Engineer: The target is an iron-sulfur cluster assembly accessory protein from Armatimonadota: MSSGVITDAPITLSERAVREIQSVLEKENRSSDALRIFVADRDCSGYKYGMGIDDTSHNGDTEFVQHGLRVVIDATSLEHMIGTTVEYVEDEHGGAFRFENPNAATEESSGGCGCGCRCGCGDEE

The starting binder is a nanobody: QVQLVETGGGLVQPGGSLKLSCAASGSSSSFFLAGWYRQAPGKQRELVATMNSLGYPSSEDSVKGRFTISRDNAKNTVYLQMNSLKPEDTAVYYCNALFDYRTRQWYWGQGTQVTVSS

The predicted pose of the binder on its target:
């Protein structure tokens, strides 16, 4: 796969977001590694996302390239993240990554007890 | 076995500051994602701030500009610097961390009480 080929990627990262991530990879001397994105958790307000550097792809992972950045995502996370856009937003307090996920609203109506480990139901953890 | 231990809580006046620490023991691996949560009496536990392995923090709007999450990977420790504290920040503060995203095995600390009162 050529790094310049943009295919029908399941997640869209803005050019600015990619540049910020590539800057981190360069500073860490890991420019050949991939960005790992995953759904870390879900609470009453929606999905919580994780991002990290990963040098391996595992069975079931989807790998794609955006703006020259290798991106990997596991099958479970991808199921919940198709169509998600990742942006980098700056203000006077600094920058942060923002996830816009069209699936988040749909998933709220199917929630179970709402007392999972993260909703603060007081269950022993 | 991995354990997370929060320290740094206490009683502080409005407008004051505290720095919380969350130290991981029993693991030589760096965290992949760490977070600080809080739970006030009678309320749901809520996310306060996160730190990913890229080194990018995120904070909830209610604490943005006042709370800063940071990390020291050599000590496998995550910090929460809390400034300009308000009575509504009173809660038990918990850290959690994920060391391998594939297992979805979250580790939680026991919590540390923060009380902001005159």

How does it sit?

Analyst: All structures and binding outcomes here are computed, with nothing measured. Numbering runs sequentially along each chain, without an antibody scheme. In CDR2, Leu54 lies against the target's Met51–Ile53 strand. Binder Phe32, Leu98 and Tyr101 gather around target Phe38, while Arg104 in CDR3 pairs with target Asp74.

Engineer: CDR3's Tyr101 rests on target Arg36 and Phe38, hydrogen-bonding to the arginine. How does Y101W affect recognition?

Analyst: Predicted recognition is essentially the same, so the starting design remains our baseline. Tryptophan loses the hydrogen bond but reaches target Asp74, perhaps an even trade.

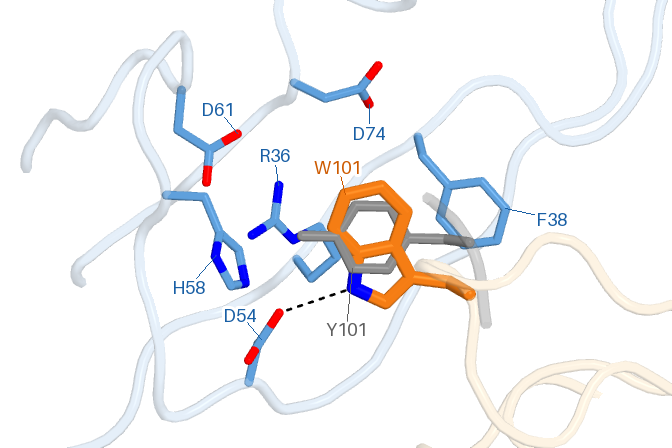
Y101W near target Arg36, Phe38 and Asp74, with the old side chain gray, the new one orange and target residues blue. These views use one predicted model apiece and draw its polar contacts as dashes; the description keeps to bonds found in a majority of the models.

Engineer: CDR2's Asn52 grazes target Met51. Can N52T be regarded as beneficial?

Analyst: No, it is predicted to be detrimental. Threonine also grazes that methionine, while binder Leu47 loses contact with target Lys48. The local contacts don't explain the decline.

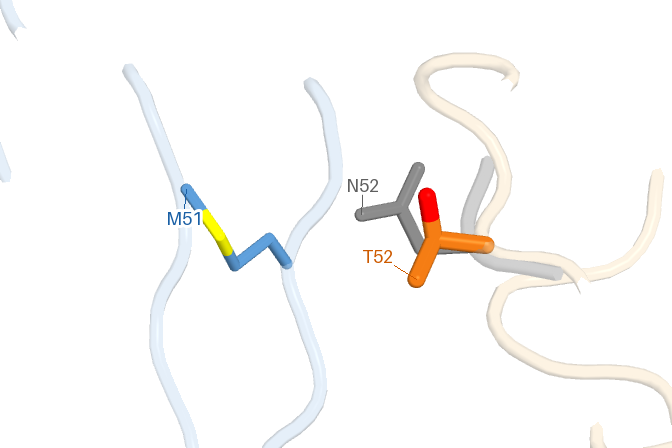
N52T beside target Met51.

Engineer: Binder Leu54 lies against target Met51, Gly52 and Ile53. Is L54A an improvement over the baseline?

Analyst: No, it's a large predicted step backward, with no reliable placement on the target. Alanine is probably too small to fill this hydrophobic site.

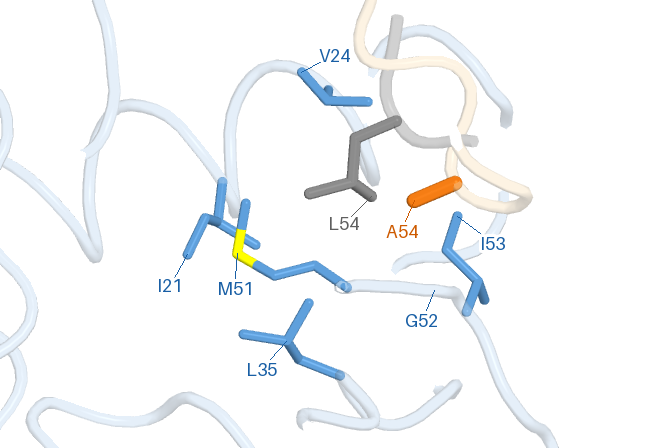
L54A near target Leu35, Met51 and Ile53.

Engineer: Binder Ser53 only brushes that same strand. Does S53G favour binding or disfavour it?

Analyst: It favours predicted binding and becomes the baseline. Gly53 makes a backbone-to-backbone hydrogen bond with target Met51, suggesting that removing the side chain lets the main chains approach. Binder Tyr37 replaces Leu47 as a partner of target Lys48, and binder Leu54 reaches target Leu35, though CDR3's Arg102 and Trp106 lose hydrogen bonds.

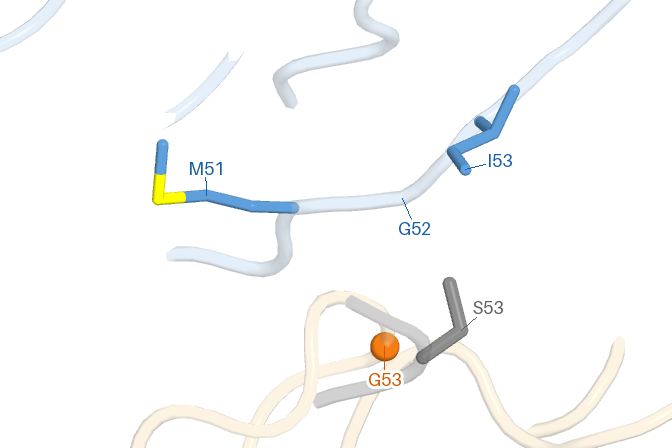
S53G beside target Met51, Gly52 and Ile53.

Engineer: Next come L33Y, P57L and Y101W together. Binder Leu33 skims target Ala40, Lys48 and Tyr49; Pro57 skims target Gly95 and Ala96; Tyr101 now also hydrogen-bonds to target His58. Which binds more strongly, variant or baseline?

Analyst: The baseline, in the prediction. The new Tyr33 meets target Gly50, Leu57 grazes target Gly95, and Trp101 trades its hydrogen bonds for contact with target Asp74. Binder Tyr37 loses its bond to target Lys48. No single edit can be blamed.

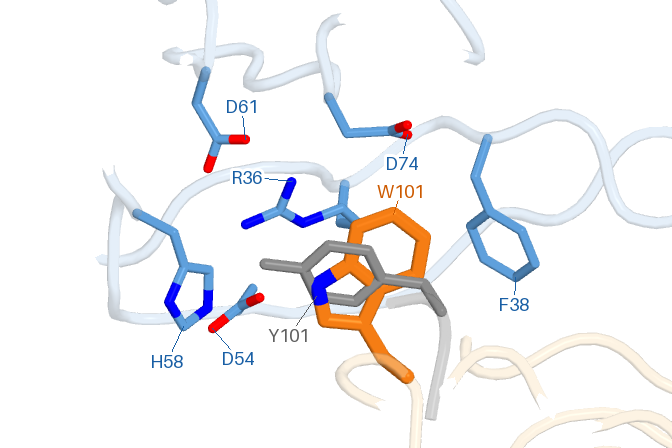
Y101W near target Arg36, Phe38 and Asp74.

Engineer: Comment on Y101W alone, replacing the tyrosine bonded to target Arg36 and His58. Does it favour or disfavour binding?

Analyst: It is predicted to do neither. Tryptophan contacts target Arg36, Phe38, His58 and Asp74 and hydrogen-bonds to target Asp54, plausibly offsetting the lost bonds.

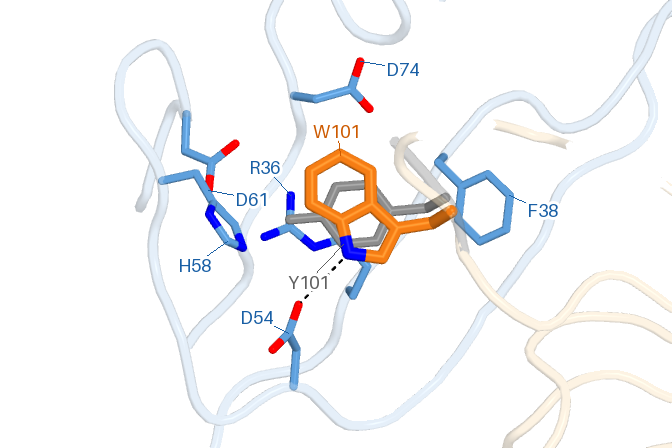
Y101W among target Arg36, Asp54, His58 and Asp74.

Engineer: Binder Arg104 forms a salt bridge with target Asp74 and hydrogen bonds with the target's Ser77 and Val39 backbone. What does R104K do to recognition?

Analyst: Modelled recognition looks about the same, so arginine stays. Lysine keeps only the backbone bond, and binder Tyr37 loses its bond to target Lys48. The salt bridge seems dispensable here.

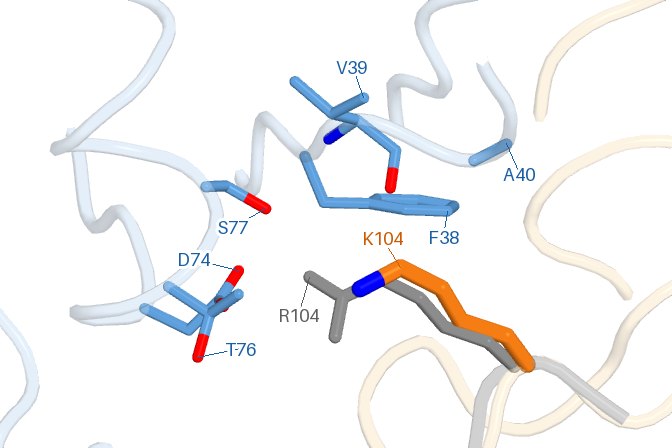
R104K near target Val39, Asp74 and Ser77.

Engineer: CDR1's Phe32 touches target Phe38 and Gly52, binder Ser58 has no stable partner, and Tyr101 sits as before. Is combining F32L, S58D and Y101W beneficial?

Analyst: Yes, predicted binding improves, and all three enter the baseline. Leu32 keeps target Phe38, Asp58 brushes target Arg98, and Trp101 spreads over target Arg36, Phe38, His58 and Asp74. Binder Leu33 also settles against target Lys48. Charge attraction at Asp58 might help, but the edits' shares are unresolved.

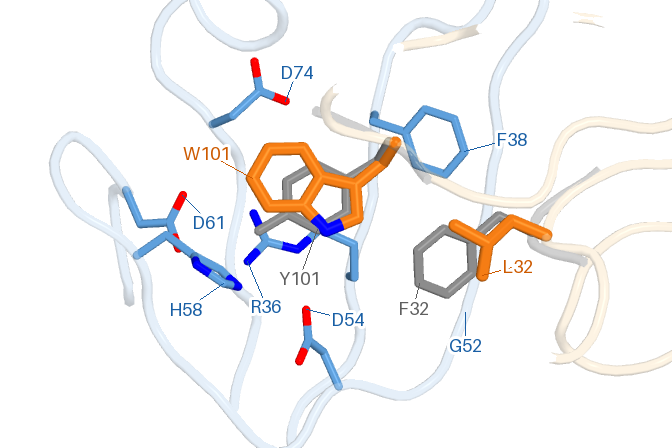
Y101W and F32L around target Arg36, Phe38 and Gly52.

Engineer: Binder Leu54 now touches target Leu35 as well as Met51 through Ile53. Does L54M improve on the baseline?

Analyst: No, it's a predicted step backward, although methionine adds target Ile21, Val24 and a backbone bond to target Met51. Its flexible chain may cost more to hold in place than those contacts repay.

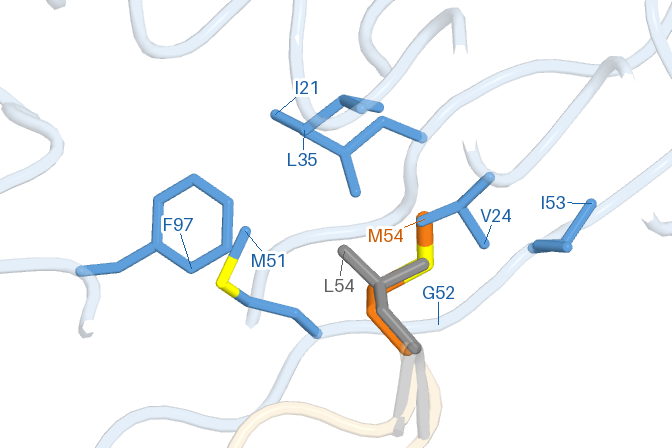
L54M among target Ile21, Val24, Leu35 and Met51.

Engineer: Binder Gly53 and Leu54 hold the target's Met51 strand, and Arg104 holds target Val39, Asp74 and Ser77. Do G53Q, L54S and R104K together favour binding or disfavour it?

Analyst: They strongly disfavour it in the prediction, leaving no dependable bound arrangement. Crowding at position 53 and lost hydrophobic contact at 54 are plausible causes, though neither is isolated.

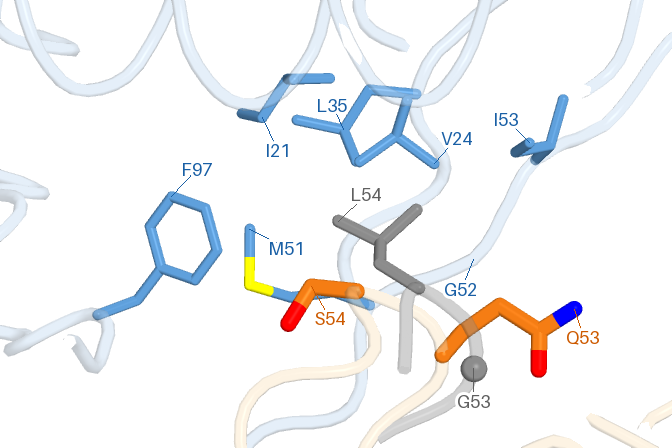
L54S and G53Q overlaid on the baseline pose, near target Leu35 and Met51.

Engineer: G53S restores serine where the binder's backbone bonds to target Met51. How does it rank against the baseline?

Analyst: The baseline is expected to bind more strongly. Serine still bonds to that target backbone, but the main-chain pairing goes, as does binder Asn52's packing there. Binder Trp106 regains its bond to target Ala40, apparently too little compensation.

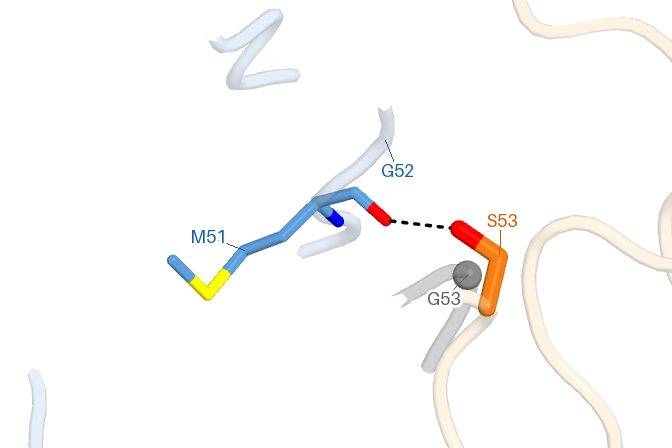
G53S beside target Met51 and Gly52.

Engineer: Comment on R104Y, replacing the arginine that links target Val39, Asp74 and Ser77. Is binding favoured or disfavoured?

Analyst: Predicted binding is heavily disfavoured. Tyrosine loses those links and merely leans on target Ala40. Unlike lysine, it keeps neither the positive charge nor the backbone bond, which may explain the difference.

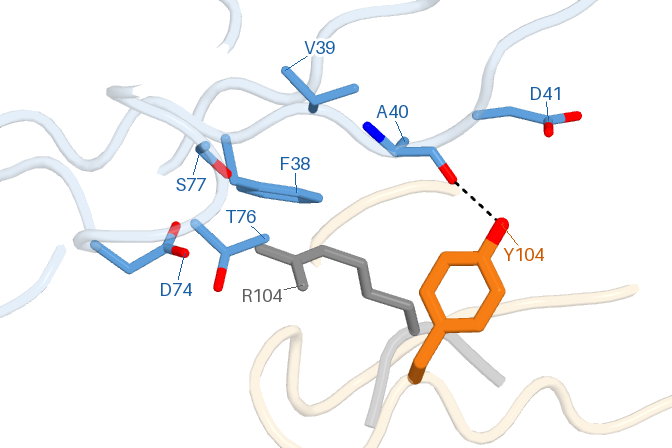
R104Y near target Val39, Ala40 and Asp74.

Engineer: Binder Asp58 brushes target Arg98, Trp101 covers the patch around target Phe38, and Gln105 has no lasting contact. How do D58S, W101Y and Q105P together affect recognition?

Analyst: Predicted recognition suffers. Ser58 and Pro105 make no steady contact, while Tyr101 bonds to target Arg36 but loses target His58. Either reversion could matter, or proline could strain CDR3.

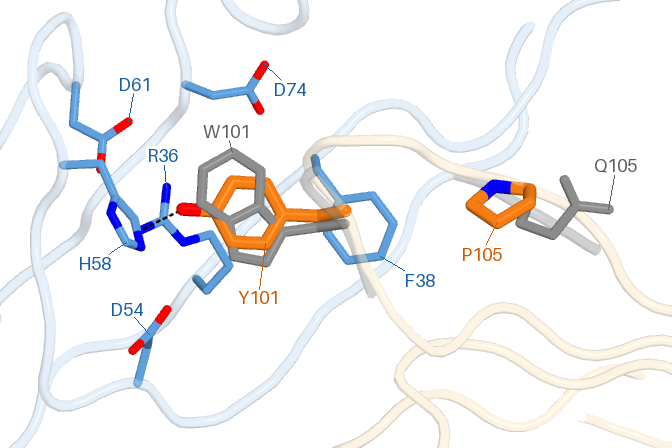
W101Y and Q105P, with target Arg36, Phe38 and His58.

Engineer: Back to binder Leu54, between target Leu35 and the Met51 strand. Can L54F be considered beneficial?

Analyst: No, it is predicted to be severely detrimental. The ring adds target Ile21 and Val24, and binder Trp106 meets target Asp41, but target Met51 loses its bond to binder Gly53 and its packing with Asn52. The bulk probably pries the backbones apart.

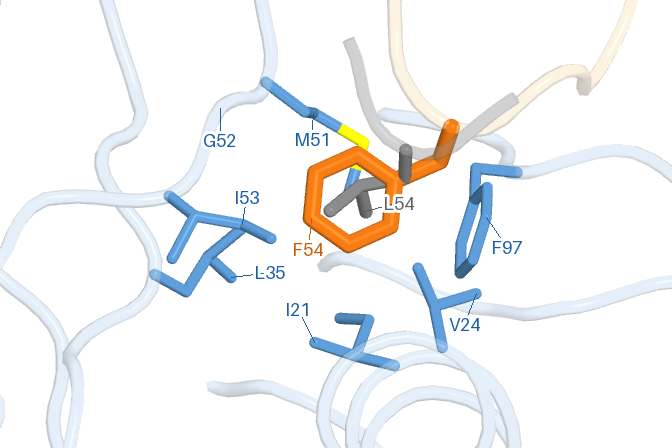
L54F among target Ile21, Val24, Leu35 and Met51.

Engineer: Binder Asn52 touches target Met51, Leu98 touches target Phe38, and Arg104 has its polar links. Is the N52D, L98W and R104I variant an improvement?

Analyst: No, it's a major predicted step backward, without a trustworthy docking position. Losing the charged donor at 104 would fit the tyrosine result, but the other edits may contribute.

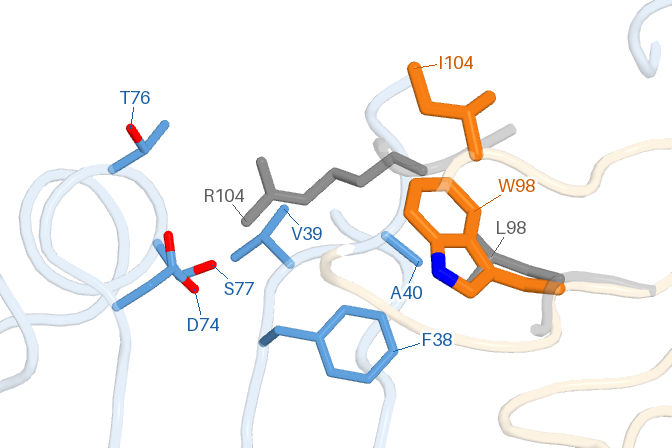
R104I and L98W overlaid on the baseline pose, near target Phe38, Val39 and Asp74.

Engineer: CDR2's Tyr56 hydrogen-bonds to target Glu20 and lies against target Val24, Tyr88 and Phe97. Does Y56V favour binding or disfavour it?

Analyst: Neither, it seems from the prediction, so tyrosine stays. Valine keeps only target Phe97, while binder Leu98 gains target Ala40. Tyrosine's other contacts may contribute little.

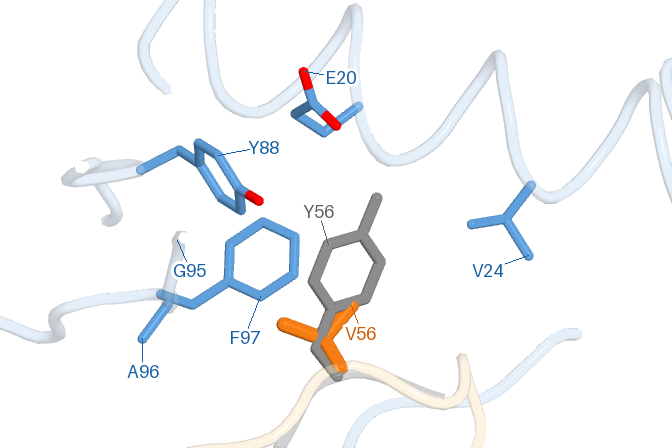
Y56V near target Glu20, Val24, Tyr88 and Phe97.

Engineer: CDR2's Pro57 only skims target Gly95 and Ala96. Rank P57L alone against the baseline.

Analyst: The variant is predicted to bind more strongly and becomes the baseline. Leucine reaches target Phe97 and Phe99, probably burying more hydrophobic surface. Binder Leu32 gains a backbone bond to target Met51, Leu33 shifts from target Lys48 to Tyr49, and Asn52 adds target Gly50. Binder Leu54 loses target Ile53, and Tyr56 its bond to target Glu20. The earlier combination containing P57L lacked this aromatic packing, so context appears to matter.

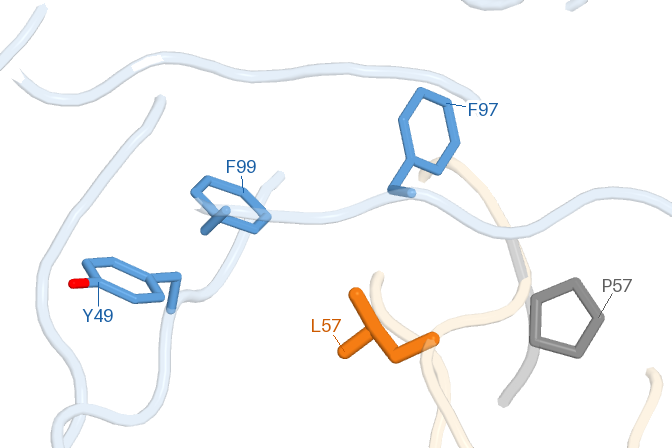
P57L near target Tyr49, Phe97 and Phe99, with the earlier binder overlaid on the variant's pose.

Engineer: Which design is best overall?

Analyst: The one carrying F32L, S53G, P57L, S58D and Y101W, with a confidently modelled interface and far better predicted binding than the start: QVQLVETGGGLVQPGGSLKLSCAASGSSSSFLLAGWYRQAPGKQRELVATMNGLGYLDSEDSVKGRFTISRDNAKNTVYLQMNSLKPEDTAVYYCNALFDWRTRQWYWGQGTQVTVSS

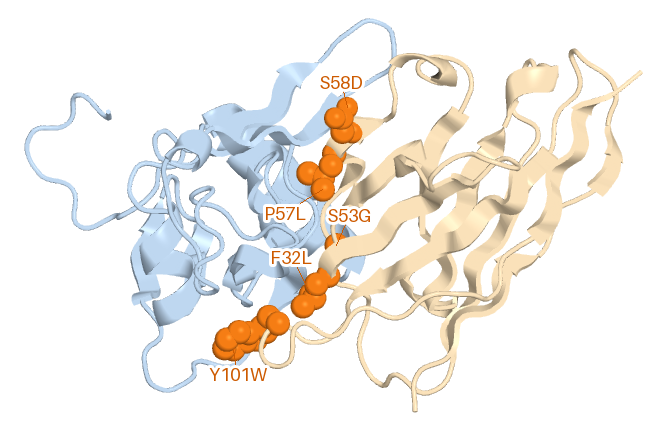
The final complex, with the target pale blue, the binder pale orange and changed side chains as orange spheres.

Engineer: What does this target want from a binder?

Analyst: The predictions favour close backbone pairing with target Met51, supported by glycine at binder position 53, asparagine rather than threonine at 52, and leucine at 54. They favour leucine at 57 against target Phe97 and Phe99, and a long, positively charged donor at 104 that reaches the target's Val39 backbone. Binder Leu32, Leu98 and an aromatic residue at 101 cover target Phe38, while position 56 tolerates valine. Avoid serine at 53, smaller, bulkier or more flexible replacements at 54, and uncharged substitutes such as tyrosine at 104.